# Reading the interface of a minibinder against a minor tail protein

The target is a minor tail protein, and the sequence here may be only one domain of it.

Target sequence: MDLDMTESLAPKSDQLDAVDLLGGPRTFTIESVSKGNPEQPFNFHLAEFSRVWRPGKSMRRVIVAAWGGKTSAYVGQRVTLYCDPAVQFGGDTVGGTRISHMTGIGKPLKVPLLVKRGKSAIFTVQPLKEAPAPTQAPEPAAWKTKADALQGKTDELRALYMDAQAAGAPQEDLDYIKAQATA

Starting binder, a 91-residue minibinder: GPATPEVRQRFRELAEQVIAFAWKVQFQGLPMSEEEVQRAKEVSRQASQLIEEYDVRDSERSAEKAAYFLRAFFEHLERIRAEQEERRRRQ

Co-folded model of the target and the binder:
């Protein structure tokens, strides 16, 4: 019998972590919100994931800006989450879960967030379209054309990839954008 | 042992190398070149040595979270590598 000791060394987690999103951005439906602990005060229960999402303070500010302060308004809303590997805590890079798209906003939501001591930057969240009909996906050439226009602009290509993923773009177009972002 | 300033600096240096890889890896299905695999193995080796030698999990909360992220990231890379090897065997 061949045993695998690697499992005993794996970190255990009771929540959605940034590393769970290393396979790419994912869109989730909020089923409910429950009280968490003093450090992470809210548990977001997701239809598509077995563990809760516990947003940090910056992402909670984004949520309030989008949906208001009452958690009853969050039920049924959808959110696209991604791994931001550059997120820091106490000066160390720890990775973090960030929001790229949300339902319930009609235009891009811009929220000032602290990025360094005494400095803030605008954090932008895109609208997530309600139940778009899958019978007519966006034209495939449009995504490739957008990617070509952004050649050499790595951050903008990453943003385009997240837009395309949230819109349900064909895998061929997603792969094309990836190739441009990694060149 | 406890996380020293030198341990924290080495984690920061490793984290900078991980950020670029983590961004690439986030795109599902992206194949890794042999050069990228060798670089990831070296970063993994250095991180593993640092975590075991200094037991960073029992140090400051930020260092513990960084070690967790690095370890989970390298576990994800190993899954990608195994999938690539499996594909080659079927061809």
């Amino acid at each position: 019998m061949d045993l695998d000791m690697t499992e005993s060394l794996a970190p255990k987690s009771d929540q959605l972590d940034a590393v769970d999103l290393l396979g790419g951005p994912r869109t989730f439906t909020i089923e409910s919100v429950s009280k968490g602990n003093p450090e992470q005060p809210f548990n977001f229960h997701l239809a598509e994931f077995s563990r809760v999402w516990r947003p940090g303070k910056s992402m909670r500010r984004v949520i309030v800006a989008a949906w208001g302060g009452k958690t009853s308004a969050y039920v049924g809303q959808r959110v696209t989450l991604y791994c931001d590997p550059a997120v820091q805590f106490g000066g160390d890079t720890v990775g973090g879960t960030r929001i790229s798209h949300m339902t319930g906003i009609g235009k891009p939501l811009k929220v000032p967030l602290l990025v360094k001591r005494g400095k803030s930057a605008i954090f932008t969240v895109q609208p997530l379209k309600e139940a778009p009909a899958p019978t007519q996906a966006p034209e495939p050439a449009a995504w490739k054309t957008k990617a070509d226009a952004l050649q050499g602009k790595t951050d903008e290509l990453r943003a385009l990839y997240m837009d395309a993923q949230a819109a349900g773009a064909p895998q061929e177009d997603l792969d094309y954008i990836k190739a441009q972002a990694t060149a | 042992g406890p996380a020293t300033p030198e341990v924290r600096q080495r984690f920061r240096e490793l984290a900078e190398q991980v950020i670029a890889f983590a961004w690439k890896v986030q795109f599902q299905g992206l194949p890794m070149s042999e050069e990228e695999v060798q670089r990831a193995k070296e970063v993994s080796r250095q991180a593993s040595q640092l975590i075991e030698e200094y037991d960073v999990r029992d140090s400051e909360r930020s260092a513990e979270k960084a070690a967790y992220f690095l370890r989970a990231f390298f576990e994800h890379l190993e899954r990608i590598r195994a999938e690539q090897e499996e594909r080659r065997r079927r061809q």

The site on the target combines the strand residues Tyr82 and Cys83, the stretch from Asp84 to Gly95 with Phe89 in it, the loop around Leu22, and a helical face carrying Arg158, Tyr161 and Lys178. The binder meets it mainly with helix 1 and helix 3. In the starting model, its Trp23 lies against the target's Tyr82, Pro85, Arg158 and Met162, while its Phe69 covers Val19, Pro85, Val94 and Gly95.

Nothing here was measured: the structures are models, and every effect on binding is a computed judgment from how a structure prediction model rated the interface. Each trial mutates the running best, and a change is kept only if it is predicted to improve on it.

## 1. A22S and Y68M

Under the A22S and Y68M variant, interaction with the target is predicted to be disfavoured, so the running best stays as it is. Ala22, on helix 1, sits against the target's Pro85, and Tyr68, on helix 3, hydrogen-bonds to the target's Asp17. The model finds no placement it trusts for the variant. Methionine cannot replace that hydrogen bond, which may contribute, but the two mutations are not separated.

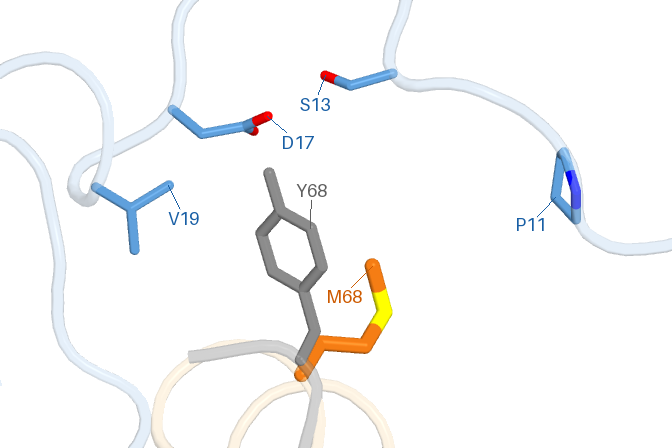
Close-up of Y68M, with the old side chain in gray, the new one in orange and the target's Pro11, Ser13, Asp17 and Val19 in blue. Here and below, any dashes link polar atoms that lie close in one sampled model; the discussion ignores those that don't recur across predictions.

## 2. Q26L

The likely effect of Q26L is that binding gets weaker, and the mutation is dropped. Gln26, in helix 1, packs on the target's Leu22 and Cys83, and its side chain hydrogen-bonds to the backbone of Cys83. Leucine is similar in size but has no polar group, so losing that bond is a reasonable explanation. The variant's own pose is too uncertain to show what replaces it.

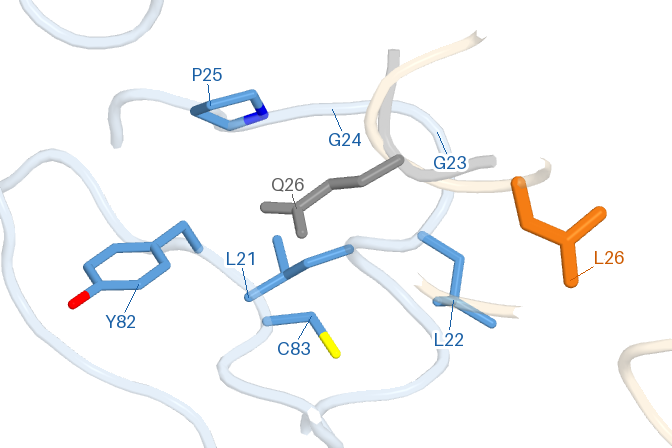
Close-up of Q26L, the variant laid onto the earlier design's pose, with the target's Leu21, Leu22, Gly23, Gly24, Pro25, Tyr82 and Cys83.

## 3. V25L

With V25L, the binder likely ranks below the running best, which is retained. Val25 is on helix 1 and only grazes the target's Leu22. Leucine is just slightly larger and equally greasy, yet the predicted complex loses its definition. The contacts do not explain why.

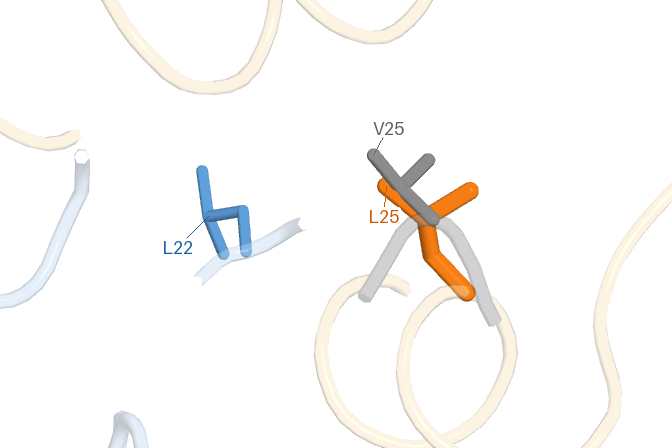
Close-up of V25L, with the target's Leu22.

## 4. F73W

One would expect the F73W variant, compared with the running best, to bind the target more weakly, so Phe73 stays. This helix 3 residue has only a light touch on the target's Leu22. Tryptophan is also aromatic but bulkier, and it may be short of room here. That is a guess, since the model offers no dependable pose for the variant.

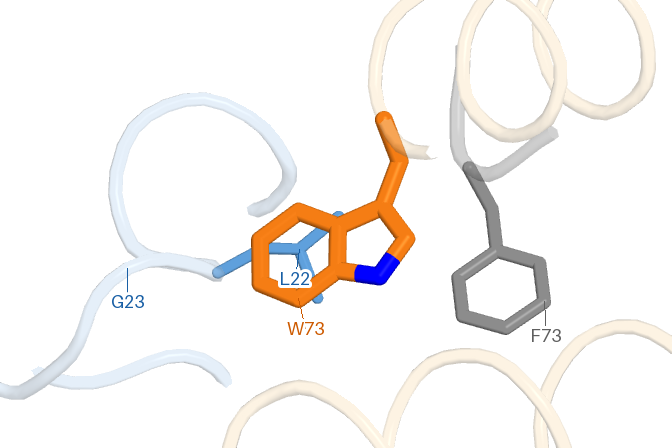
Close-up of F73W, the variant laid onto the earlier design's pose, with the target's Leu22 and Gly23.

## 5. W23S and F27A

In the W23S and F27A variant, the binder's hold on the target is predicted to be weaker, and neither mutation is kept. Trp23 is the broad helix 1 contact described above. Phe27, in the loop that follows, packs on the target's Tyr161 and Lys178, and its backbone hydrogen-bonds to Lys178. Both replacements are small, so the likely cost is lost aromatic surface. How much each one contributes remains open.

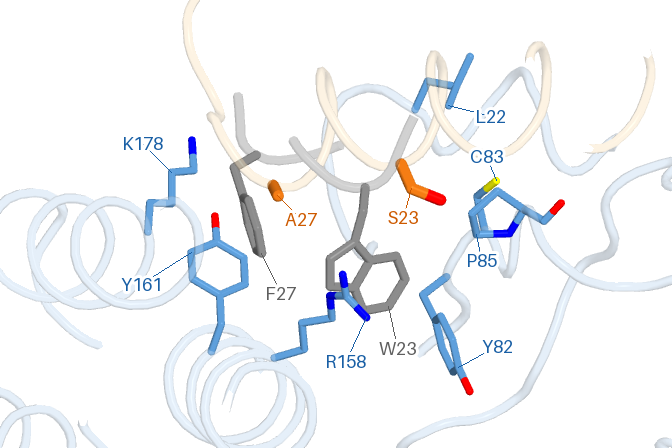
Close-up of W23S and F27A, the variant laid onto the earlier design's pose, with the target's Leu22, Tyr82, Cys83, Pro85, Arg158, Tyr161 and Lys178.

## 6. A22L and K65W

The A22L and K65W variant is thought to leave this binder less able to bind the target, so the running best carries on unchanged. Ala22 rests on the target's Pro85, while Lys65, on helix 3, lies along Phe89 and Val94. Both new side chains are bulkier, and crowding may be what unsettles the modelled pose. The pair cannot be split into separate effects.

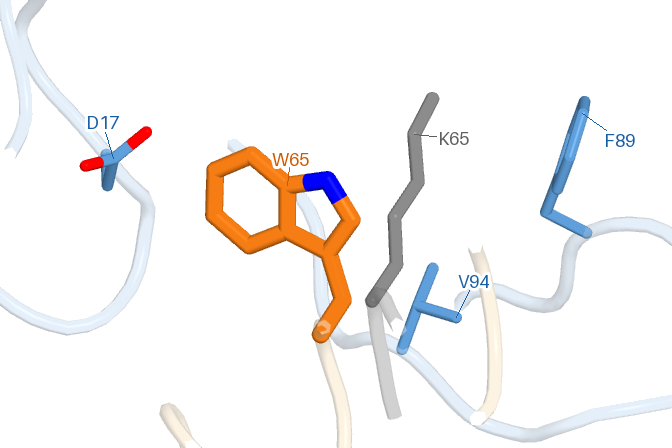
Close-up of K65W, the variant laid onto the earlier design's pose, with the target's Asp17, Phe89 and Val94.

## 7. I19L and E75D

Under the I19L and E75D variant, interaction with the target is predicted to be disfavoured, and both mutations are set aside. Ile19, on helix 1, packs on the target's Pro85, Ala86 and Thr93; Glu75, on helix 3, has no lasting contact. Leucine keeps the size and greasiness of isoleucine, and aspartate keeps glutamate's charge. The contacts therefore give no clear reason for the drop.

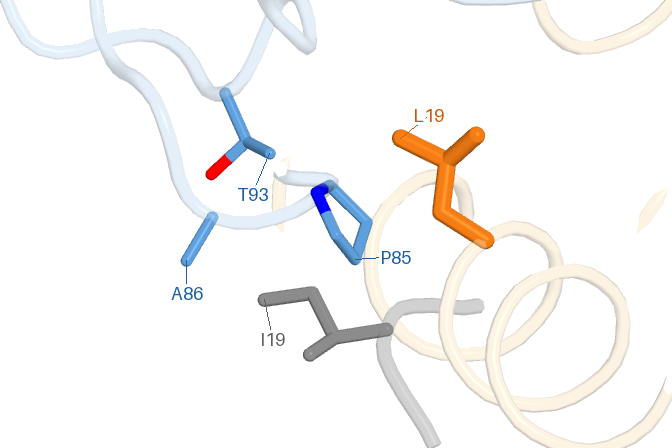
Close-up of I19L, the variant laid onto the earlier design's pose, with the target's Pro85, Ala86 and Thr93.

## 8. V25Y and F27N

The likely effect of V25Y and F27N together is that binding gets weaker, and the running best is kept. Val25 makes its slight contact with the target's Leu22, and Phe27 covers Tyr161 and Lys178. Asparagine is polar and not aromatic, so it is a poor substitute for that packing. Tyrosine at 25 is also much larger than valine, and either change could be responsible.

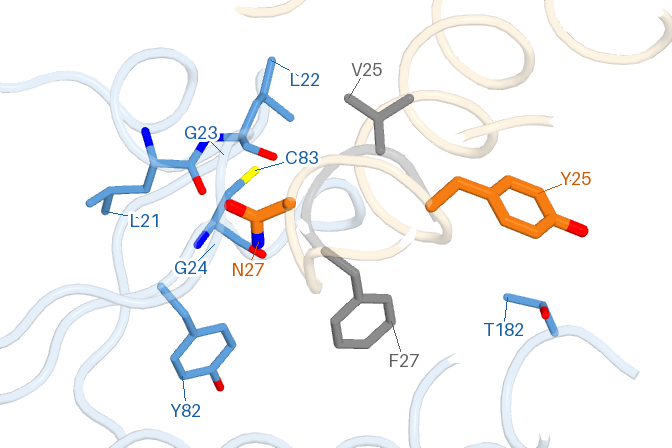
Close-up of V25Y and F27N, the variant laid onto the earlier design's pose, with the target's Leu21, Leu22, Gly23, Gly24, Tyr82, Cys83 and Thr182.

## 9. F27I

With F27I, the binder likely ranks below the running best, so Phe27 remains. Here position 27 changes alone. Isoleucine is still hydrophobic but lacks the flat ring that sits against the target's Tyr161 and Lys178. This suggests that greasiness alone is not enough in this pose, although the variant's new contacts cannot be read with any confidence.

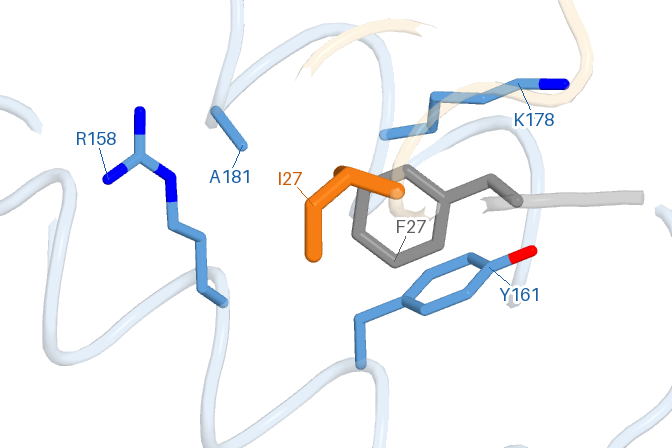
Close-up of F27I, with the target's Arg158, Tyr161, Lys178 and Ala181.

## 10. F27A

One would expect the F27A variant, compared with the running best, to bind the target more weakly, and it goes no further. Alanine removes nearly all of the side chain that packs on the target's Tyr161 and Lys178. Trimming this one position is thus enough for a predicted loss. That fits the earlier pairing with W23S, without showing that Trp23 is unimportant.

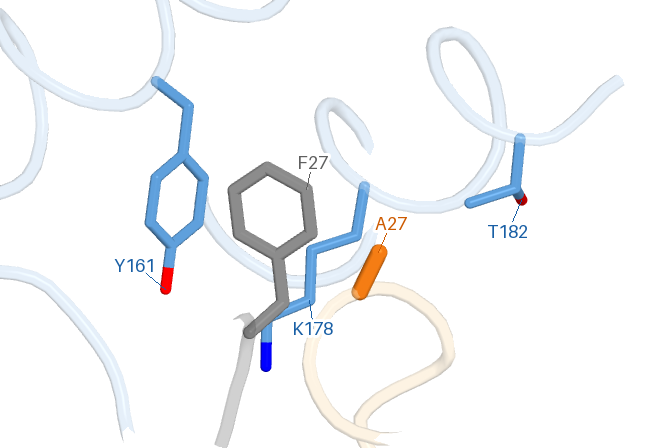
Close-up of F27A, the variant laid onto the earlier design's pose, with the target's Tyr161, Lys178 and Thr182.

## 11. R61Q and R81Q

In the R61Q and R81Q variant, the binder's hold on the target is predicted to be far stronger, and it becomes the running best. Arg61, on helix 3, had a salt bridge with the target's Glu39 and packed on Phe89; Gln61 has no steady contact. Position 81 touches nothing before or after. The pose shifts, however, and the binder's Phe11, Ala15 and Val18 now pack on Phe89. That added hydrophobic cover may outweigh the lost salt bridge, but neither mutation can claim the credit alone.

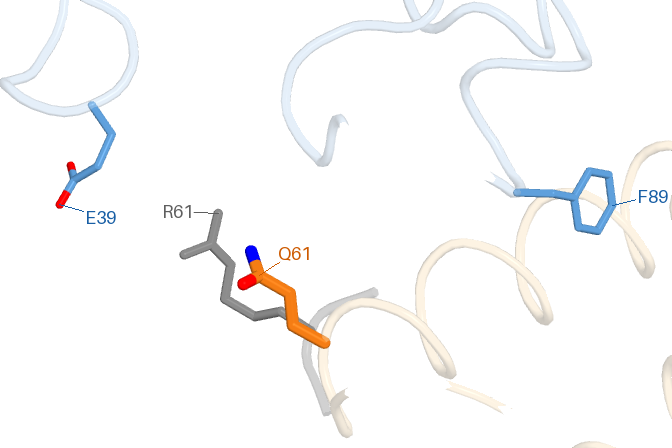
Close-up of R61Q, with the target's Glu39 and Phe89.

## 12. Q26V

The Q26V variant is thought to leave this binder far less able to bind the target, so Gln26 stays in the running best. In the shifted pose it still packs on the target's Leu22, Gly24 and Cys83, and its side chain still hydrogen-bonds to the Cys83 backbone. Valine is shorter and cannot form that bond. Along with Q26L, this points to a real need for a polar side chain here.

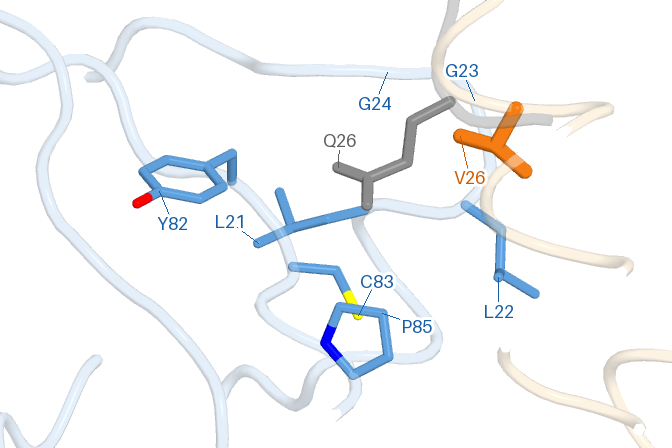
Close-up of Q26V, with the target's Leu21, Leu22, Gly23, Gly24, Tyr82, Cys83 and Pro85.

## 13. W23Q and H76Y

Under the W23Q and H76Y variant, interaction with the target is predicted to be strongly disfavoured, and the running best is untouched. Trp23 packs on the target's Tyr82, Asp84, Pro85 and Arg158, whereas Gln23 keeps only Pro85. On helix 3, Tyr76 holds His76's contact with Leu22 and adds Gly23. The shrunken contact at 23 is the likelier cause, though the mutations were made together.

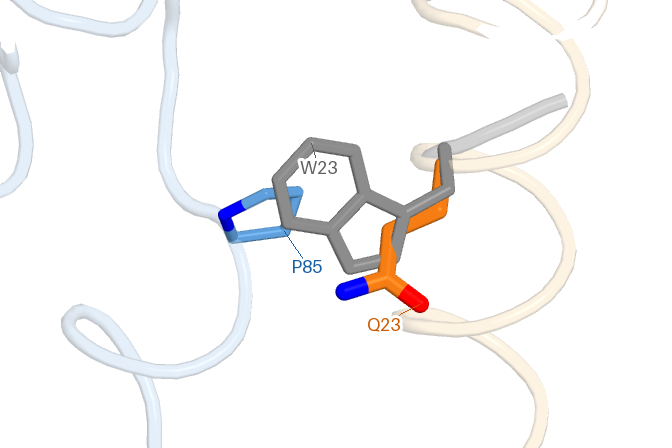
Close-up of W23Q, the old binder laid onto the new pose, with the target's Pro85.

## 14. R57M

The likely effect of R57M is that binding gets stronger, and the mutation is carried forward in a new running best. Arg57, in the loop before helix 3, packs on the target's Phe89 and hydrogen-bonds through its side chain to the backbone of Phe89 and Gly90. Met57 gives up those bonds but keeps the packing. An uncharged, greasy side chain may simply suit Phe89 better. Nearby, Lys65 gains a hydrogen bond to the Val94 backbone.

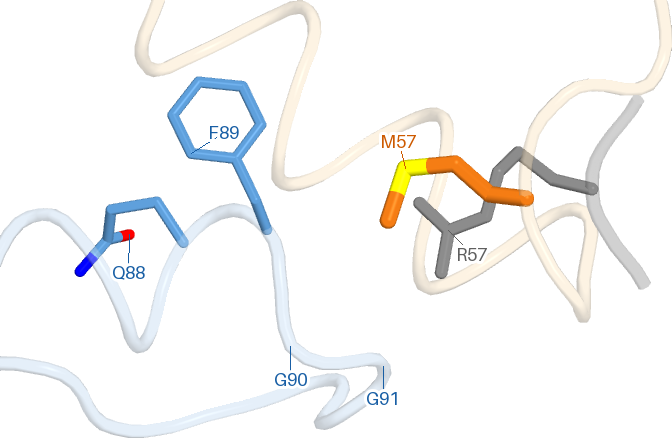
Close-up of R57M, with the target's Gln88, Phe89, Gly90 and Gly91.

## 15. Q61R

With Q61R, the binder likely ranks alongside the running best, so Gln61 is kept. The arginine recovers the salt bridge with the target's Glu39 and packs on Asp92, but contact with Thr93 goes. Lys65 also swaps its hydrogen bonds to the Val94 and Gly95 backbone for one to Val87. These gains and losses may roughly cancel.

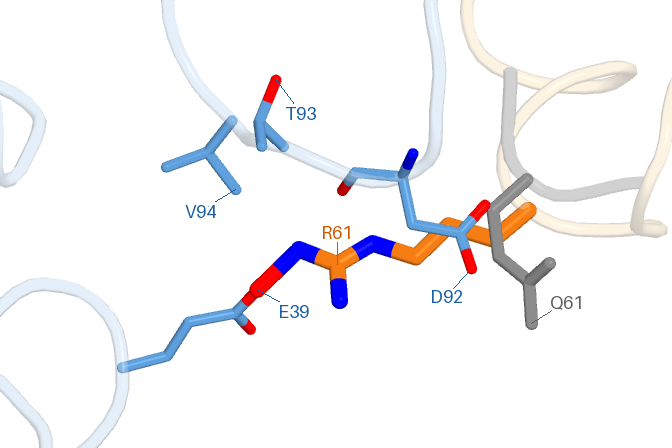
Close-up of Q61R, with the target's Glu39, Asp92, Thr93 and Val94.

## 16. S48I

One would expect the S48I variant, compared with the running best, to bind the target just as tightly, and it is not adopted. Position 48 is on helix 2, away from the target, with no steady contact before or after. A neutral result fits that location.

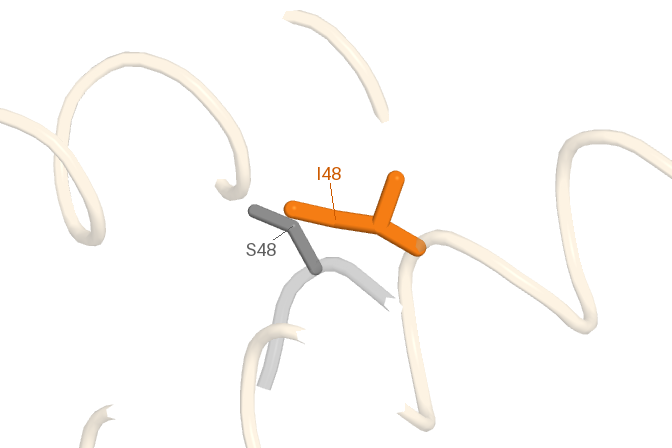
Close-up of S48I, where no target residue is close enough to be drawn.

## 17. F27A and L70I

In the F27A and L70I variant, the binder's hold on the target is predicted to be unchanged, and the running best stands. Phe27 packs on the target's Arg158, Tyr161 and Lys178, and Ala27 loses all three. On helix 3, Ile70 keeps Leu70's contact with Phe89. F27A alone looked harmful in the starting design, and the contacts do not show why the pair costs nothing here.

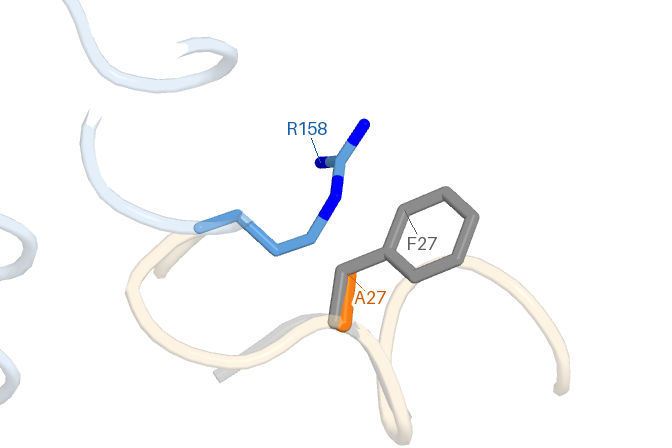
Close-up of F27A, the old binder laid onto the new pose, with the target's Arg158.

## 18. V18A and A22M

The V18A and A22M variant is thought to leave this binder less able to bind the target, so both original residues remain. Ala18 loses Val18's packing on the target's Phe89. Met22 keeps Pro85 and reaches Phe89 itself, but Phe11 lets go of Phe89. The larger residue at 22 does not seem to make up for the cover lost around it.

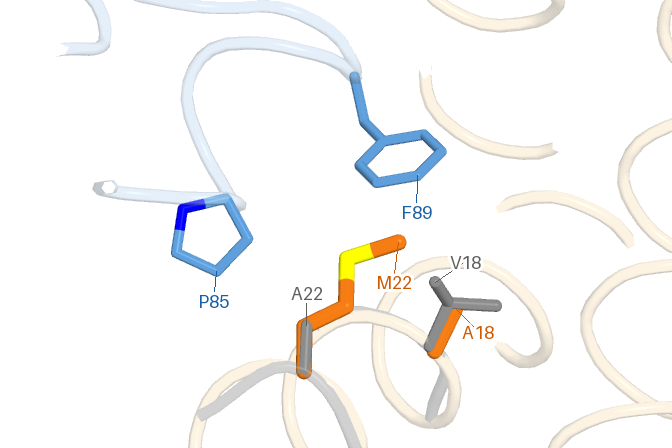
Close-up of V18A and A22M, the old binder laid onto the new pose, with the target's Pro85 and Phe89.

## What this target wants from a binder

The overall best design is the starting binder with R57M, R61Q and R81Q, and it is predicted to bind far better than the start.

Final binder: GPATPEVRQRFRELAEQVIAFAWKVQFQGLPMSEEEVQRAKEVSRQASQLIEEYDVMDSEQSAEKAAYFLRAFFEHLERIQAEQEERRRRQ

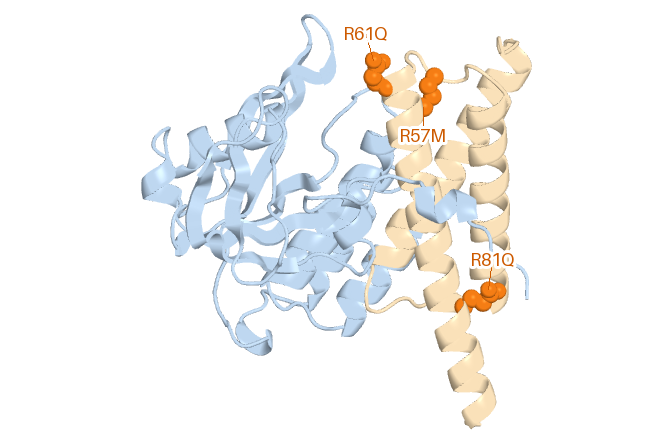
The whole final complex, target in pale blue and binder in pale orange, with the side chains that differ from the start as orange spheres.

The predictions favor hydrophobic cover over the target's Phe89. In the final model, Phe11, Ala15, Val18, Ile19, Met57, Ala66, Phe69 and Leu70 of the binder all pack there. Methionine beats arginine at 57, while at 61 glutamine and arginine come out level once Met57 is in place.

Position 26 calls for glutamine, which pairs packing with a side-chain hydrogen bond to the Cys83 backbone; both greasy replacements are predicted to hurt. Position 23 appears to want a large aromatic against Tyr82, Pro85 and Arg158, though it was only ever changed alongside another residue. Phe27 matters in the starting pose but looks dispensable in the later one, at least when paired with L70I.

Ala22 is best left alone: serine, leucine and methionine all sit in weaker variants, each with a second mutation. Val25 and Phe73 also tolerate change poorly, for reasons the contacts do not reveal. Above all, avoid trading away aromatic surface at 23 or the polar group at 26, and do not expect help from positions such as 48 that never reach the target.